Researcher: The target is a thioredoxin family protein from a Planctomycetales bacterium: MRTLVLLSIAFATQLASAAEPALIGNNIAWRAEYDSAYREMQAEQRPMLVYIKSDACLYCRRMESTYNDPTVVNEVRGRFVPTVINSTTNPALARKLGARVYPTTVIISADGNIVDAIPGYLTADQFHARLRTAKTR

The starting nanobody, numbered sequentially along its chain, is: QVQLVESGGGLVQAGGSLRLSCAASGITINNFTMAWYRQDPGKQRALVARIVGDVITDYDDSVKGRFTISRDNAKNTVHLQMNSLKPEDTAVYYCNAESLFGSAEYWGQGTQVTVSS

Computed backbone of the complex, before any changes:
Amino acid sequence: MRTLVLLSIAFATQLASAAEPALIGNNIAWRAEYDSAYREMQAEQRPMLVYIKSDACLYCRRMESTYNDPTVVNEVRGRFVPTVINSTTNPALARKLGARVYPTTVIISADGNIVDAIPGYLTADQFHARLRTAKTR
Amino acid sequence: QVQLVESGGGLVQAGGSLRLSCAASGITINNFTMAWYRQDPGKQRALVARIVGDVITDYDDSVKGRFTISRDNAKNTVHLQMNSLKPEDTAVYYCNAESLFGSAEYWGQGTQVTVSS
């Protein structure tokens, strides 16, 4: 594990809040806490995009490349409140959102309904097309 | 005050059908994962079917292909269509709502389903 995560946890403090995210990239401002992102969704009336991953997920590296594609970045930043969930550390939340495979992307409309669940890896073109057609209201 | 009110249970012969309904008040179900659980005497409640948003359904293997969960967000209701009923489907069935935000969880009072041979 990189110094960023382990060092912040190991010295004089506990691991709980530092269990969050592997760096996905610098282009999307991923919210660290699901509940805070959910409140932001309600306050901003913008749909929520939930990226659900696990620690041992080989296909997650490919999906993270998709999340760093400039066209996907622009769509996510323009339309969604983005957040990430690690199912290894929060399996109950991942299950509640319907994730059975990783990666999974879940779209929650501004009224709080889960309107899409995208299991597995998609290329940037496939994922962007899926985001453009998502019911967000 | 949150209420989940089940209806549609009763006595039916094996091979028959029932449609359970769950009417919610005090919450808007679109913010919830909705489910049906069953309880046999002396046992813990067991998941029968779950609907996550408008898009994901999850079924216990014993009911797959025979039961269908559905939701109507506009009417604030959830349904369980129970086809090809068997005596082993006899149980009390409970509606469950689990919030997508925070940890709130609600249960209905249950409805009896009895399947005779």
């Amino acid at each position: 594990m990189r110094t960023l995560v382990l060092l912040s946890i190991a010295f004089a403090t506990q691991l709980a809040s530092a269990a969050e995210p592997a760096l996905i990239g610098n282009n999307i401002a991923w919210r660290a806490e699901y509940d805070s992102a959910y409140r932001e969704m309600q306050a901003e009336q913008r749909p929520m995009l939930v990226y659900i991953k696990s620690d041992a997920c080989l296909y997650c590296r490919r999906m993270e490349s998709t999340y760093n594609d400039p066209t996907v970045v622009n769509e996510v930043r323009g339309r969604f409140v983005p957040t990430v969930i690690n199912s290894t550390t929060n399996p109950a939340l991942a299950r509640k959102l319907g994730a059975r495979v990783y990666p999974t992307t879940v779209i929650i409309s501004a009224d709080g309904n889960i309107v899409d669940a995208i299991p597995g890896y998609l290329t940037a073109d496939q994922f962007h097309a899926r985001l453009r057609t998502a019911k967000t209201r | 005050q949150v209420q989940l009110v089940e209806s549609g249970g009763g006595l039916v012969q094996a091979g028959g059908s029932l449609r359970l309904s769950c009417a919610a008040s005090g919450i808007t179900i679109n913010n919830f994962t909705m489910a049906w659980y069953r309880q046999d005497p002396g046992k813990q409640r067991a998941l029968v079917a779950r609907i996550v948003g408008d898009v994901i359904t999850d079924y216990d293997d014993s009911v797959k292909g025979r039961f269908t969960i559905s939701r109507d967000n506009a009417k604030n209701t959830v349904h369980l269509q129970m086809n090809s009923l068997k005596p082993e489907d006899t149980a009390v069935y409970y509606c469950n709502a689990e919030s997508l935000f925070g940890s709130a969880e609600y249960w209905g009072q249950g409805t009896q389903v009895t399947v005779s041979s």

Modeller: All structures and effects here are computed, and none is measured by experiment.

Researcher: What happens with Asn31 to Pro and Asp58 to Glu in the nanobody? Asn31 in CDR1 hydrogen-bonds to the backbone of target Asp111 and Gly112, while Asp58 in CDR2 forms a salt bridge with target Arg100.

Modeller: The pair is predicted to strengthen binding and becomes the baseline. Pro31 rests on Gly112 without those hydrogen bonds, and Glu58 only grazes Arg100. However, nanobody Asn30 now bonds to Asp111, and the backbone of nanobody Thr57 to Arg100. Proline may stiffen CDR1 in a useful shape, though either substitution could be responsible.

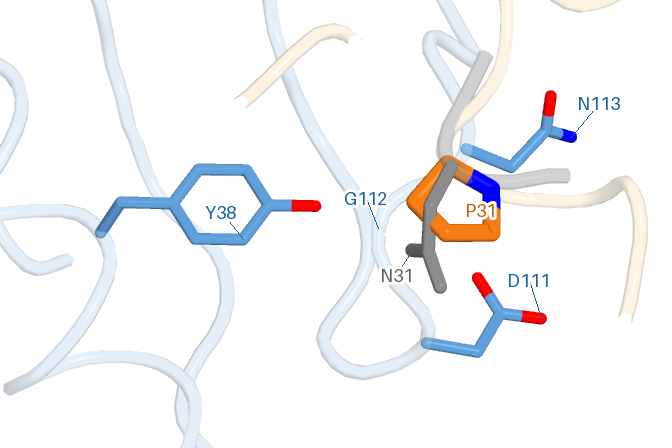
Asn31 to Pro near target Asp111 and Gly112, with the old side chain gray, the new one orange and target residues blue. Here and below, any dashes link polar atoms that lie close in one sampled model; the discussion ignores those that don't recur across predictions.

Researcher: What about Asn30 to Glu with Val55 to Met? Asn30 holds target Asp111, and Val55 in CDR2 lies against target Val115 and Asp116.

Modeller: Predicted affinity falls sharply, and no reliable pose emerges. Glutamate might be repelled by Asp111, or methionine might be too long to lie against the target's strand.

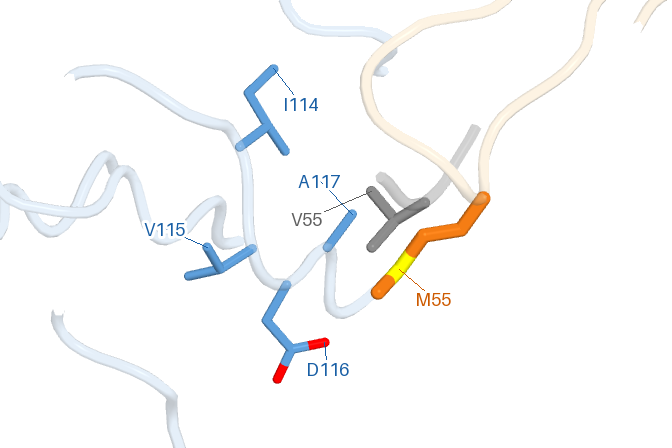
Val55 to Met beside target Val115 and Asp116.

Researcher: Suppose Val55 goes to Ile and Leu100 to Val. The nanobody's Leu100, in CDR3, touches target Ile114 and makes a backbone hydrogen bond to target Tyr34.

Modeller: That is expected to hurt. Ile55 extends its contacts to target Ile114 and Ala117, but Val100 keeps only the backbone bond. Valine may be too short to reach Ile114, although Ile55 could share the blame.

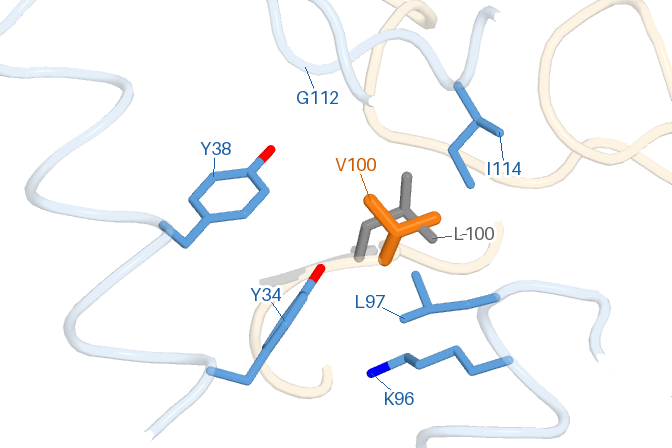
Leu100 to Val among target Tyr34, Tyr38 and Ile114.

Researcher: How do Thr33 to Val and Ser103 to Gly fare? Thr33 in CDR1 just brushes target Lys96, and Ser103 in CDR3 has no lasting contact.

Modeller: They are expected to help, and both enter the baseline. Neither new residue gains a contact. Elsewhere, nanobody Glu58 pairs with target Arg95 and framework Asn73 bonds to target Asn113, while nanobody Gly102 loses its bond to Lys96. The benefit may come indirectly, through loop shape.

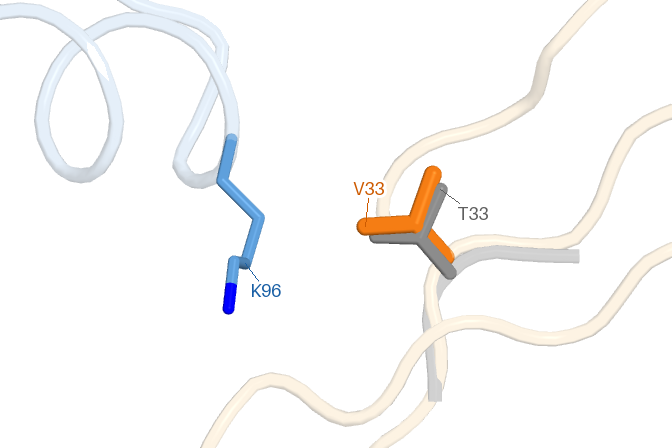
Thr33 to Val next to target Lys96.

Researcher: And Gly53 to Ser with Leu100 to Thr? Gly53 in CDR2 skims target Asn113 and Ile114, and Leu100 now lies against target Lys96 as well as Ile114.

Modeller: This mutant is predicted to impair binding severely. Ser53 presses on Ile114, and neighbouring nanobody Asp54 loses its hydrogen bonds to Asn113 and Ile114. Thr100 touches target Lys96 and Leu97 but lets go of Tyr34 and Ile114. A side chain at 53 may push CDR2 away, and small, polar threonine probably replaces leucine poorly.

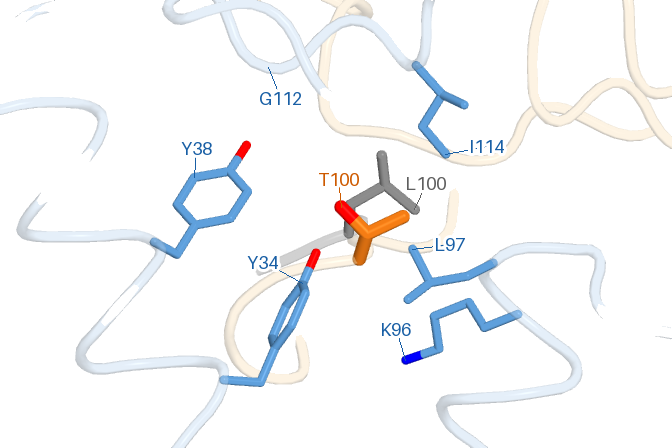
Leu100 to Thr among target Tyr34, Lys96, Leu97 and Ile114.

Researcher: What do Arg50 to Trp and Phe101 to Leu do? Arg50 in CDR2 sits near the like charge of target Arg95. Phe101 in CDR3 covers Asp35, Tyr38 and Arg39 on a target helix.

Modeller: Predicted affinity drops. Trp50 removes the charge opposition but hardly reaches Arg95, and Leu101 loses Arg39. Any electrostatic relief may be outweighed by losing the broad ring against the helix.

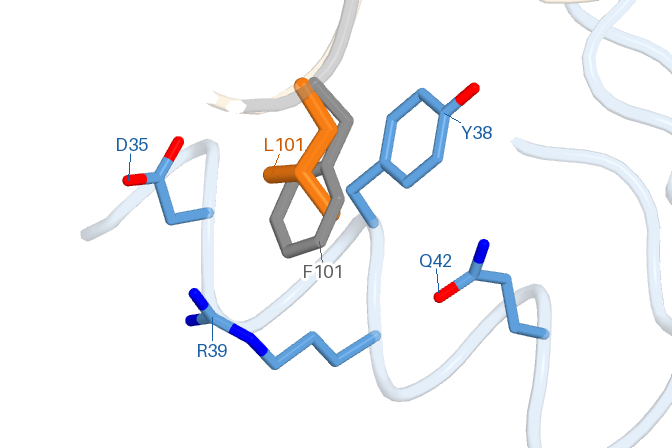
Phe101 to Leu facing target Asp35, Tyr38 and Arg39.

Researcher: Consider Glu58 to Asp with Leu100 to Phe. Glu58 bridges target Arg95 and Arg100, and Leu100 still meets target Tyr34, Lys96 and Ile114.

Modeller: Binding is predicted to weaken greatly. The shorter Asp58 keeps Arg100 but loses Arg95. Phe100 retains leucine's contacts and adds target Leu97, so touching more is not enough. The ring may fit awkwardly, but its effect cannot be separated from the lost salt bridge.

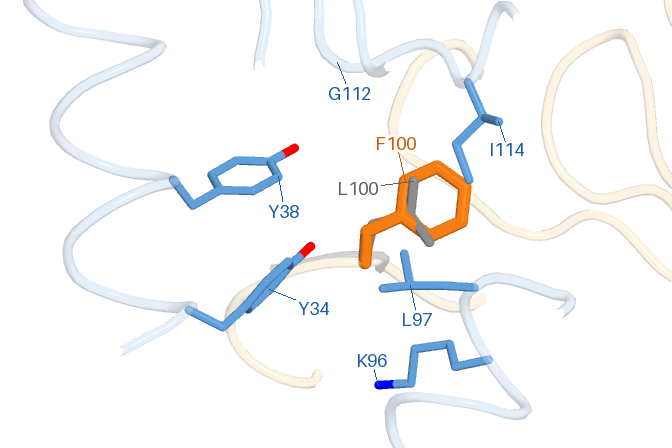
Leu100 to Phe near target Lys96, Leu97 and Ile114.

Researcher: What of Val52 to Ile and Ser99 to Pro? Val52 in CDR2 rests on target Leu97, and the backbone of Ser99 in CDR3 bonds to target Lys96.

Modeller: Predicted affinity rises, so this is the new baseline. Ile52 lies loosely near target Arg95 through Gly98 and Ile114, and Pro99 preserves the backbone bond. The contacts do not explain the gain, but proline may hold CDR3 in its binding shape.

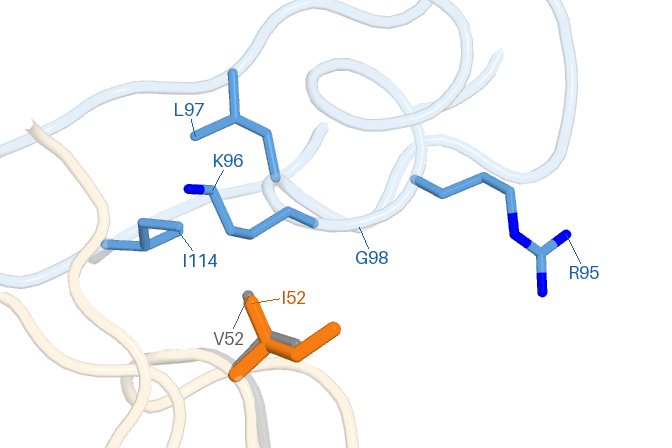
Val52 to Ile near target Leu97, Gly98 and Ile114.

Researcher: Then Pro99 to Asn with Glu105 to Asp? Pro99 has its bond to target Lys96, and Glu105 in CDR3 has no steady partner.

Modeller: The mutant is expected to hurt binding. Asn99 keeps the bond and Asp105 remains unengaged. With no contact lost, a more flexible loop is a plausible cause.

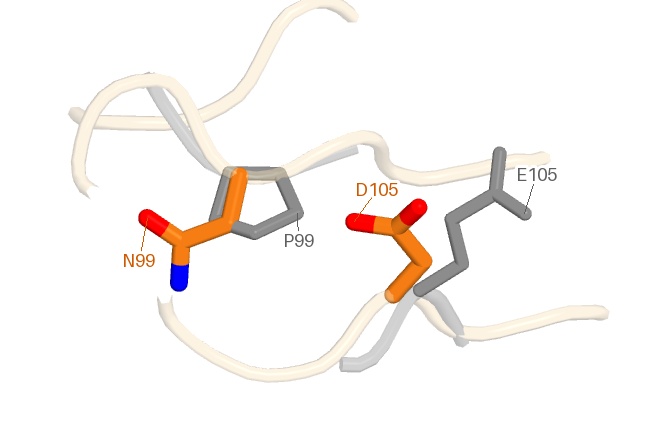
Pro99 to Asn and Glu105 to Asp, with no target residue close enough to draw.

Researcher: How about Val33 to Gln and Pro99 to Trp? Both old residues are by target Lys96, which Val33 only grazes.

Modeller: They are predicted to impair binding. Gln33 adds nothing. Trp99 keeps the backbone bond and reaches target Tyr38, but nanobody Phe101 loses target Asp35 and Arg39. The bulky indole may displace it.

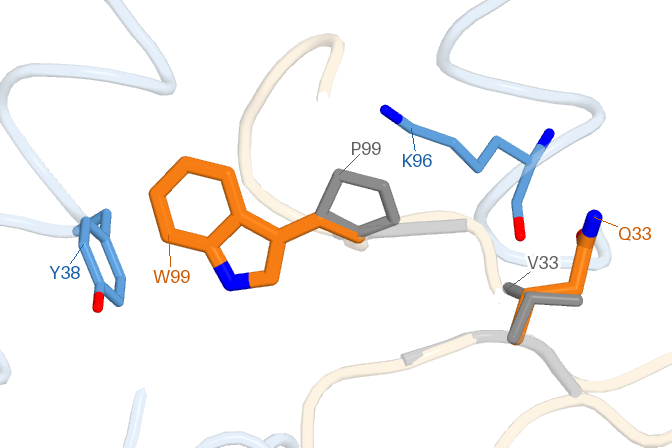
Pro99 to Trp and Val33 to Gln, with target Tyr38 and Lys96.

Researcher: What if Ile52 returns to Val, along with Phe101 to Ile? Ile52 lightly meets the region around target Leu97, and Phe101 spans the target helix.

Modeller: Predicted affinity declines. Val52 settles on target Leu97 and Gly98, while Ile101 touches target Asp35 and Tyr38 but misses Arg39, as leucine does. Again the ring may matter, though the reversal at 52 could contribute.

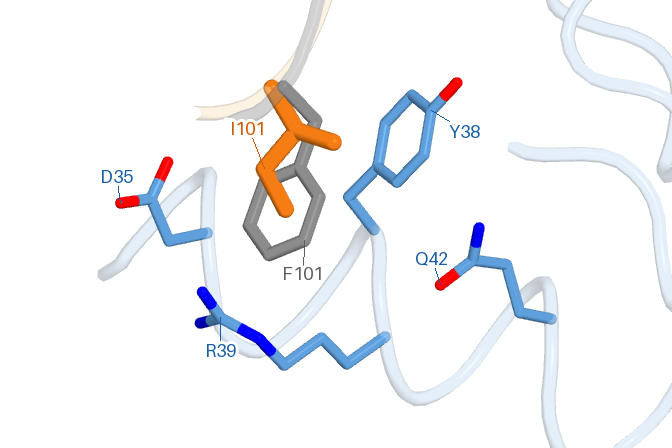
Phe101 to Ile facing target Asp35, Tyr38 and Arg39.

Researcher: And Pro31 to Ser with Val55 to Ile? Pro31 sits on target Gly112, and Val55 on target Val115 and Asp116.

Modeller: These are predicted to weaken binding. Ser31 still touches Gly112, and Ile55 trades Val115 for target Ile114 and Ala117. Nanobody Asn30 stops resting on target Asp111, and Asn73 loses target Asn113, suggesting a looser hold on that target loop.

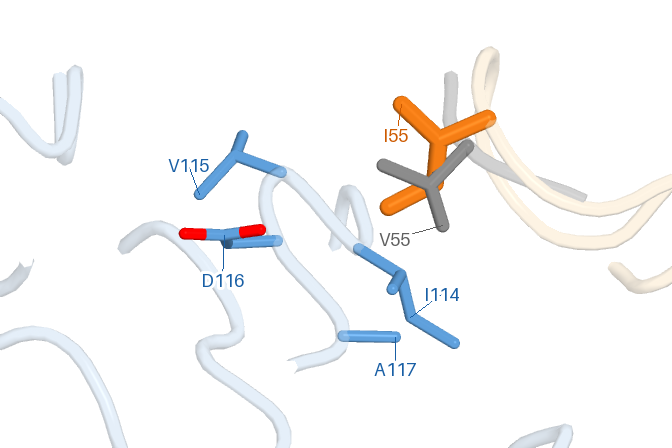
Val55 to Ile along target Ile114 to Ala117.

Researcher: Take Pro31 to Ser with Phe101 to Met, replacing the residues on target Gly112 and the target helix.

Modeller: That is expected to hurt too. Met101 keeps target Asp35, Tyr38 and Arg39, and Ser31 keeps Gly112. The same losses at nanobody Asn30 and Asn73 recur, which points toward the shared serine without clearing methionine.

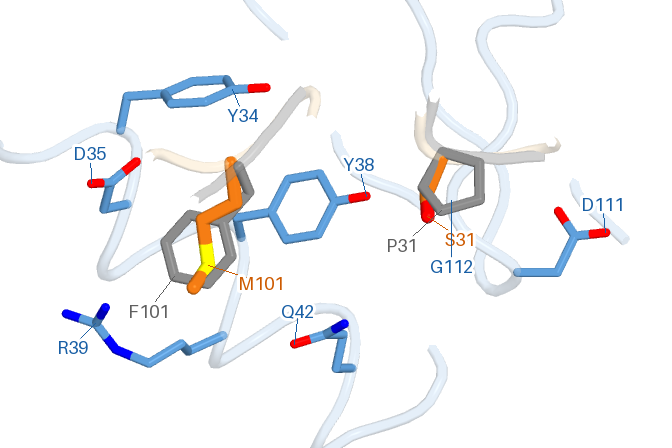
Phe101 to Met and Pro31 to Ser, with target Tyr38, Arg39 and Gly112.

Researcher: What about Ile56 to Glu with Leu100 to Phe? Ile56 in CDR2 lies on target Gly98, and Leu100 meets target Tyr34 and Ile114.

Modeller: Predicted affinity plunges, and the complex has no dependable pose. Burying a charge against Gly98 could be costly, and phenylalanine at 100 again accompanies a large loss.

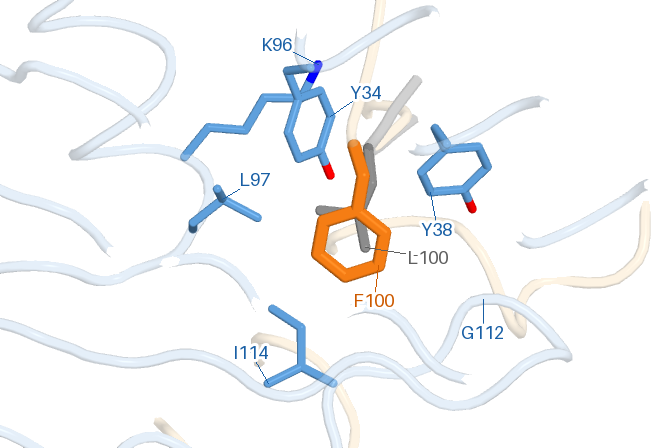
Leu100 to Phe among target Tyr34, Leu97 and Ile114.

Researcher: Suppose we restore two starting residues, Pro31 to Asn and Glu58 to Asp. Pro31 touches target Gly112, and Glu58 now pairs only with target Arg100.

Modeller: The reversal is predicted to weaken binding markedly. Asp58 keeps the salt bridge, but Asn31 fails to recover its original hydrogen bonds, and nanobody Asn30 loses target Asp111 entirely. That fits the idea that proline positions its neighbour.

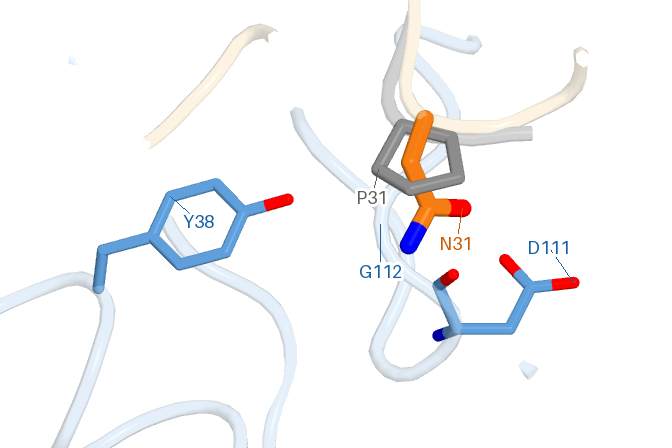
Pro31 to Asn near target Tyr38, Asp111 and Gly112.

Researcher: How do Pro31 to Phe and Leu100 to Ile compare? The old residues rest on target Gly112 and Ile114, respectively.

Modeller: They are expected to hurt badly. Phe31 covers target Asp111 and Gly112, but nanobody Asn30 again loses Asp111. Ile100 keeps leucine's contacts and adds target Tyr38, so the visible damage is mainly around CDR1, perhaps from crowding by the ring.

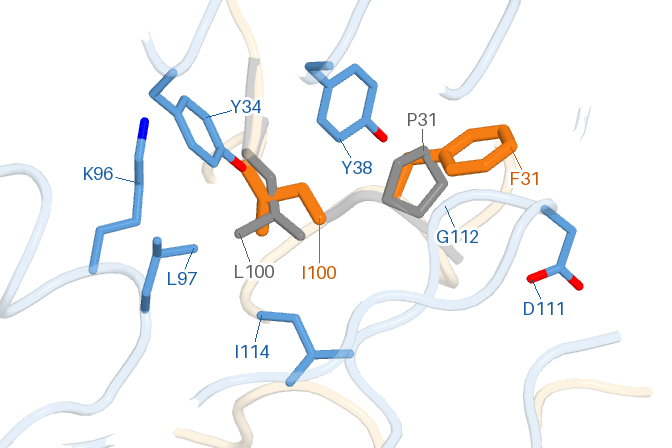
Leu100 to Ile and Pro31 to Phe, with target Tyr38, Asp111, Gly112 and Ile114.

Researcher: And Gly53 to Ile with Pro99 to Ile? Gly53 lies close to target Asn113 and Ile114, and Pro99 bonds to target Lys96.

Modeller: Predicted affinity falls steeply, leaving no trustworthy pose. As with serine, there may be no room for a side chain at 53, and losing proline could add to the cost.

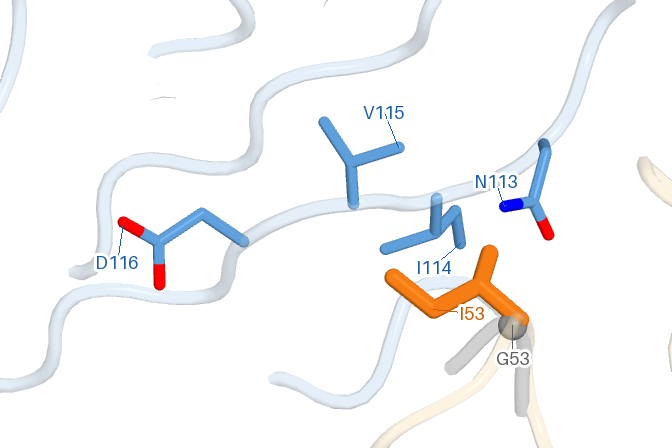
Gly53 to Ile, overlaid on the earlier design's pose beside target Asn113 and Ile114.

Researcher: Which design is best overall, and what does this target want?

Modeller: The best carries Asn31 to Pro, Thr33 to Val, Val52 to Ile, Asp58 to Glu, Ser99 to Pro and Ser103 to Gly. It has a confidently modelled interface and is predicted to bind far more strongly than the start: QVQLVESGGGLVQAGGSLRLSCAASGITINPFVMAWYRQDPGKQRALVARIIGDVITEYDDSVKGRFTISRDNAKNTVHLQMNSLKPEDTAVYYCNAEPLFGGAEYWGQGTQVTVSS

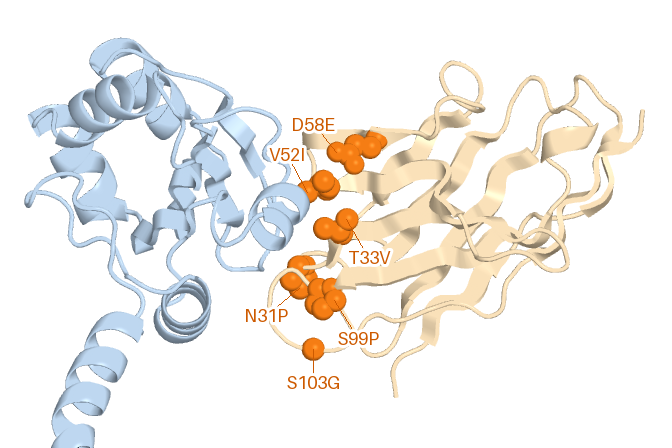
The final complex, with the target pale blue, the nanobody pale orange and side chains that differ from the start as orange spheres.

Modeller: Substitutions come in pairs, so individual preferences are inferences. In CDR1, the predictions favor Asn30 bonding to target Asp111, with Pro31 on target Gly112. In CDR2, they favor glycine at 53, leaving Asp54 free to bond to target Asn113 and Ile114. They also favor compact Val55 against the target strand, hydrophobic Ile56 on target Gly98, and glutamate at 58 facing target Arg100.

In CDR3, they favor Pro99 with its backbone bond to target Lys96, leucine at 100 against target Ile114, and aromatic Phe101 across target Asp35, Tyr38 and Arg39. They argue against acidic residues at 30 or 56, a side chain at 53, replacing either proline, and resizing Leu100 or Phe101. Extra contacts alone are a poor guide here, and residues that appear to hold the loops in shape are worth keeping.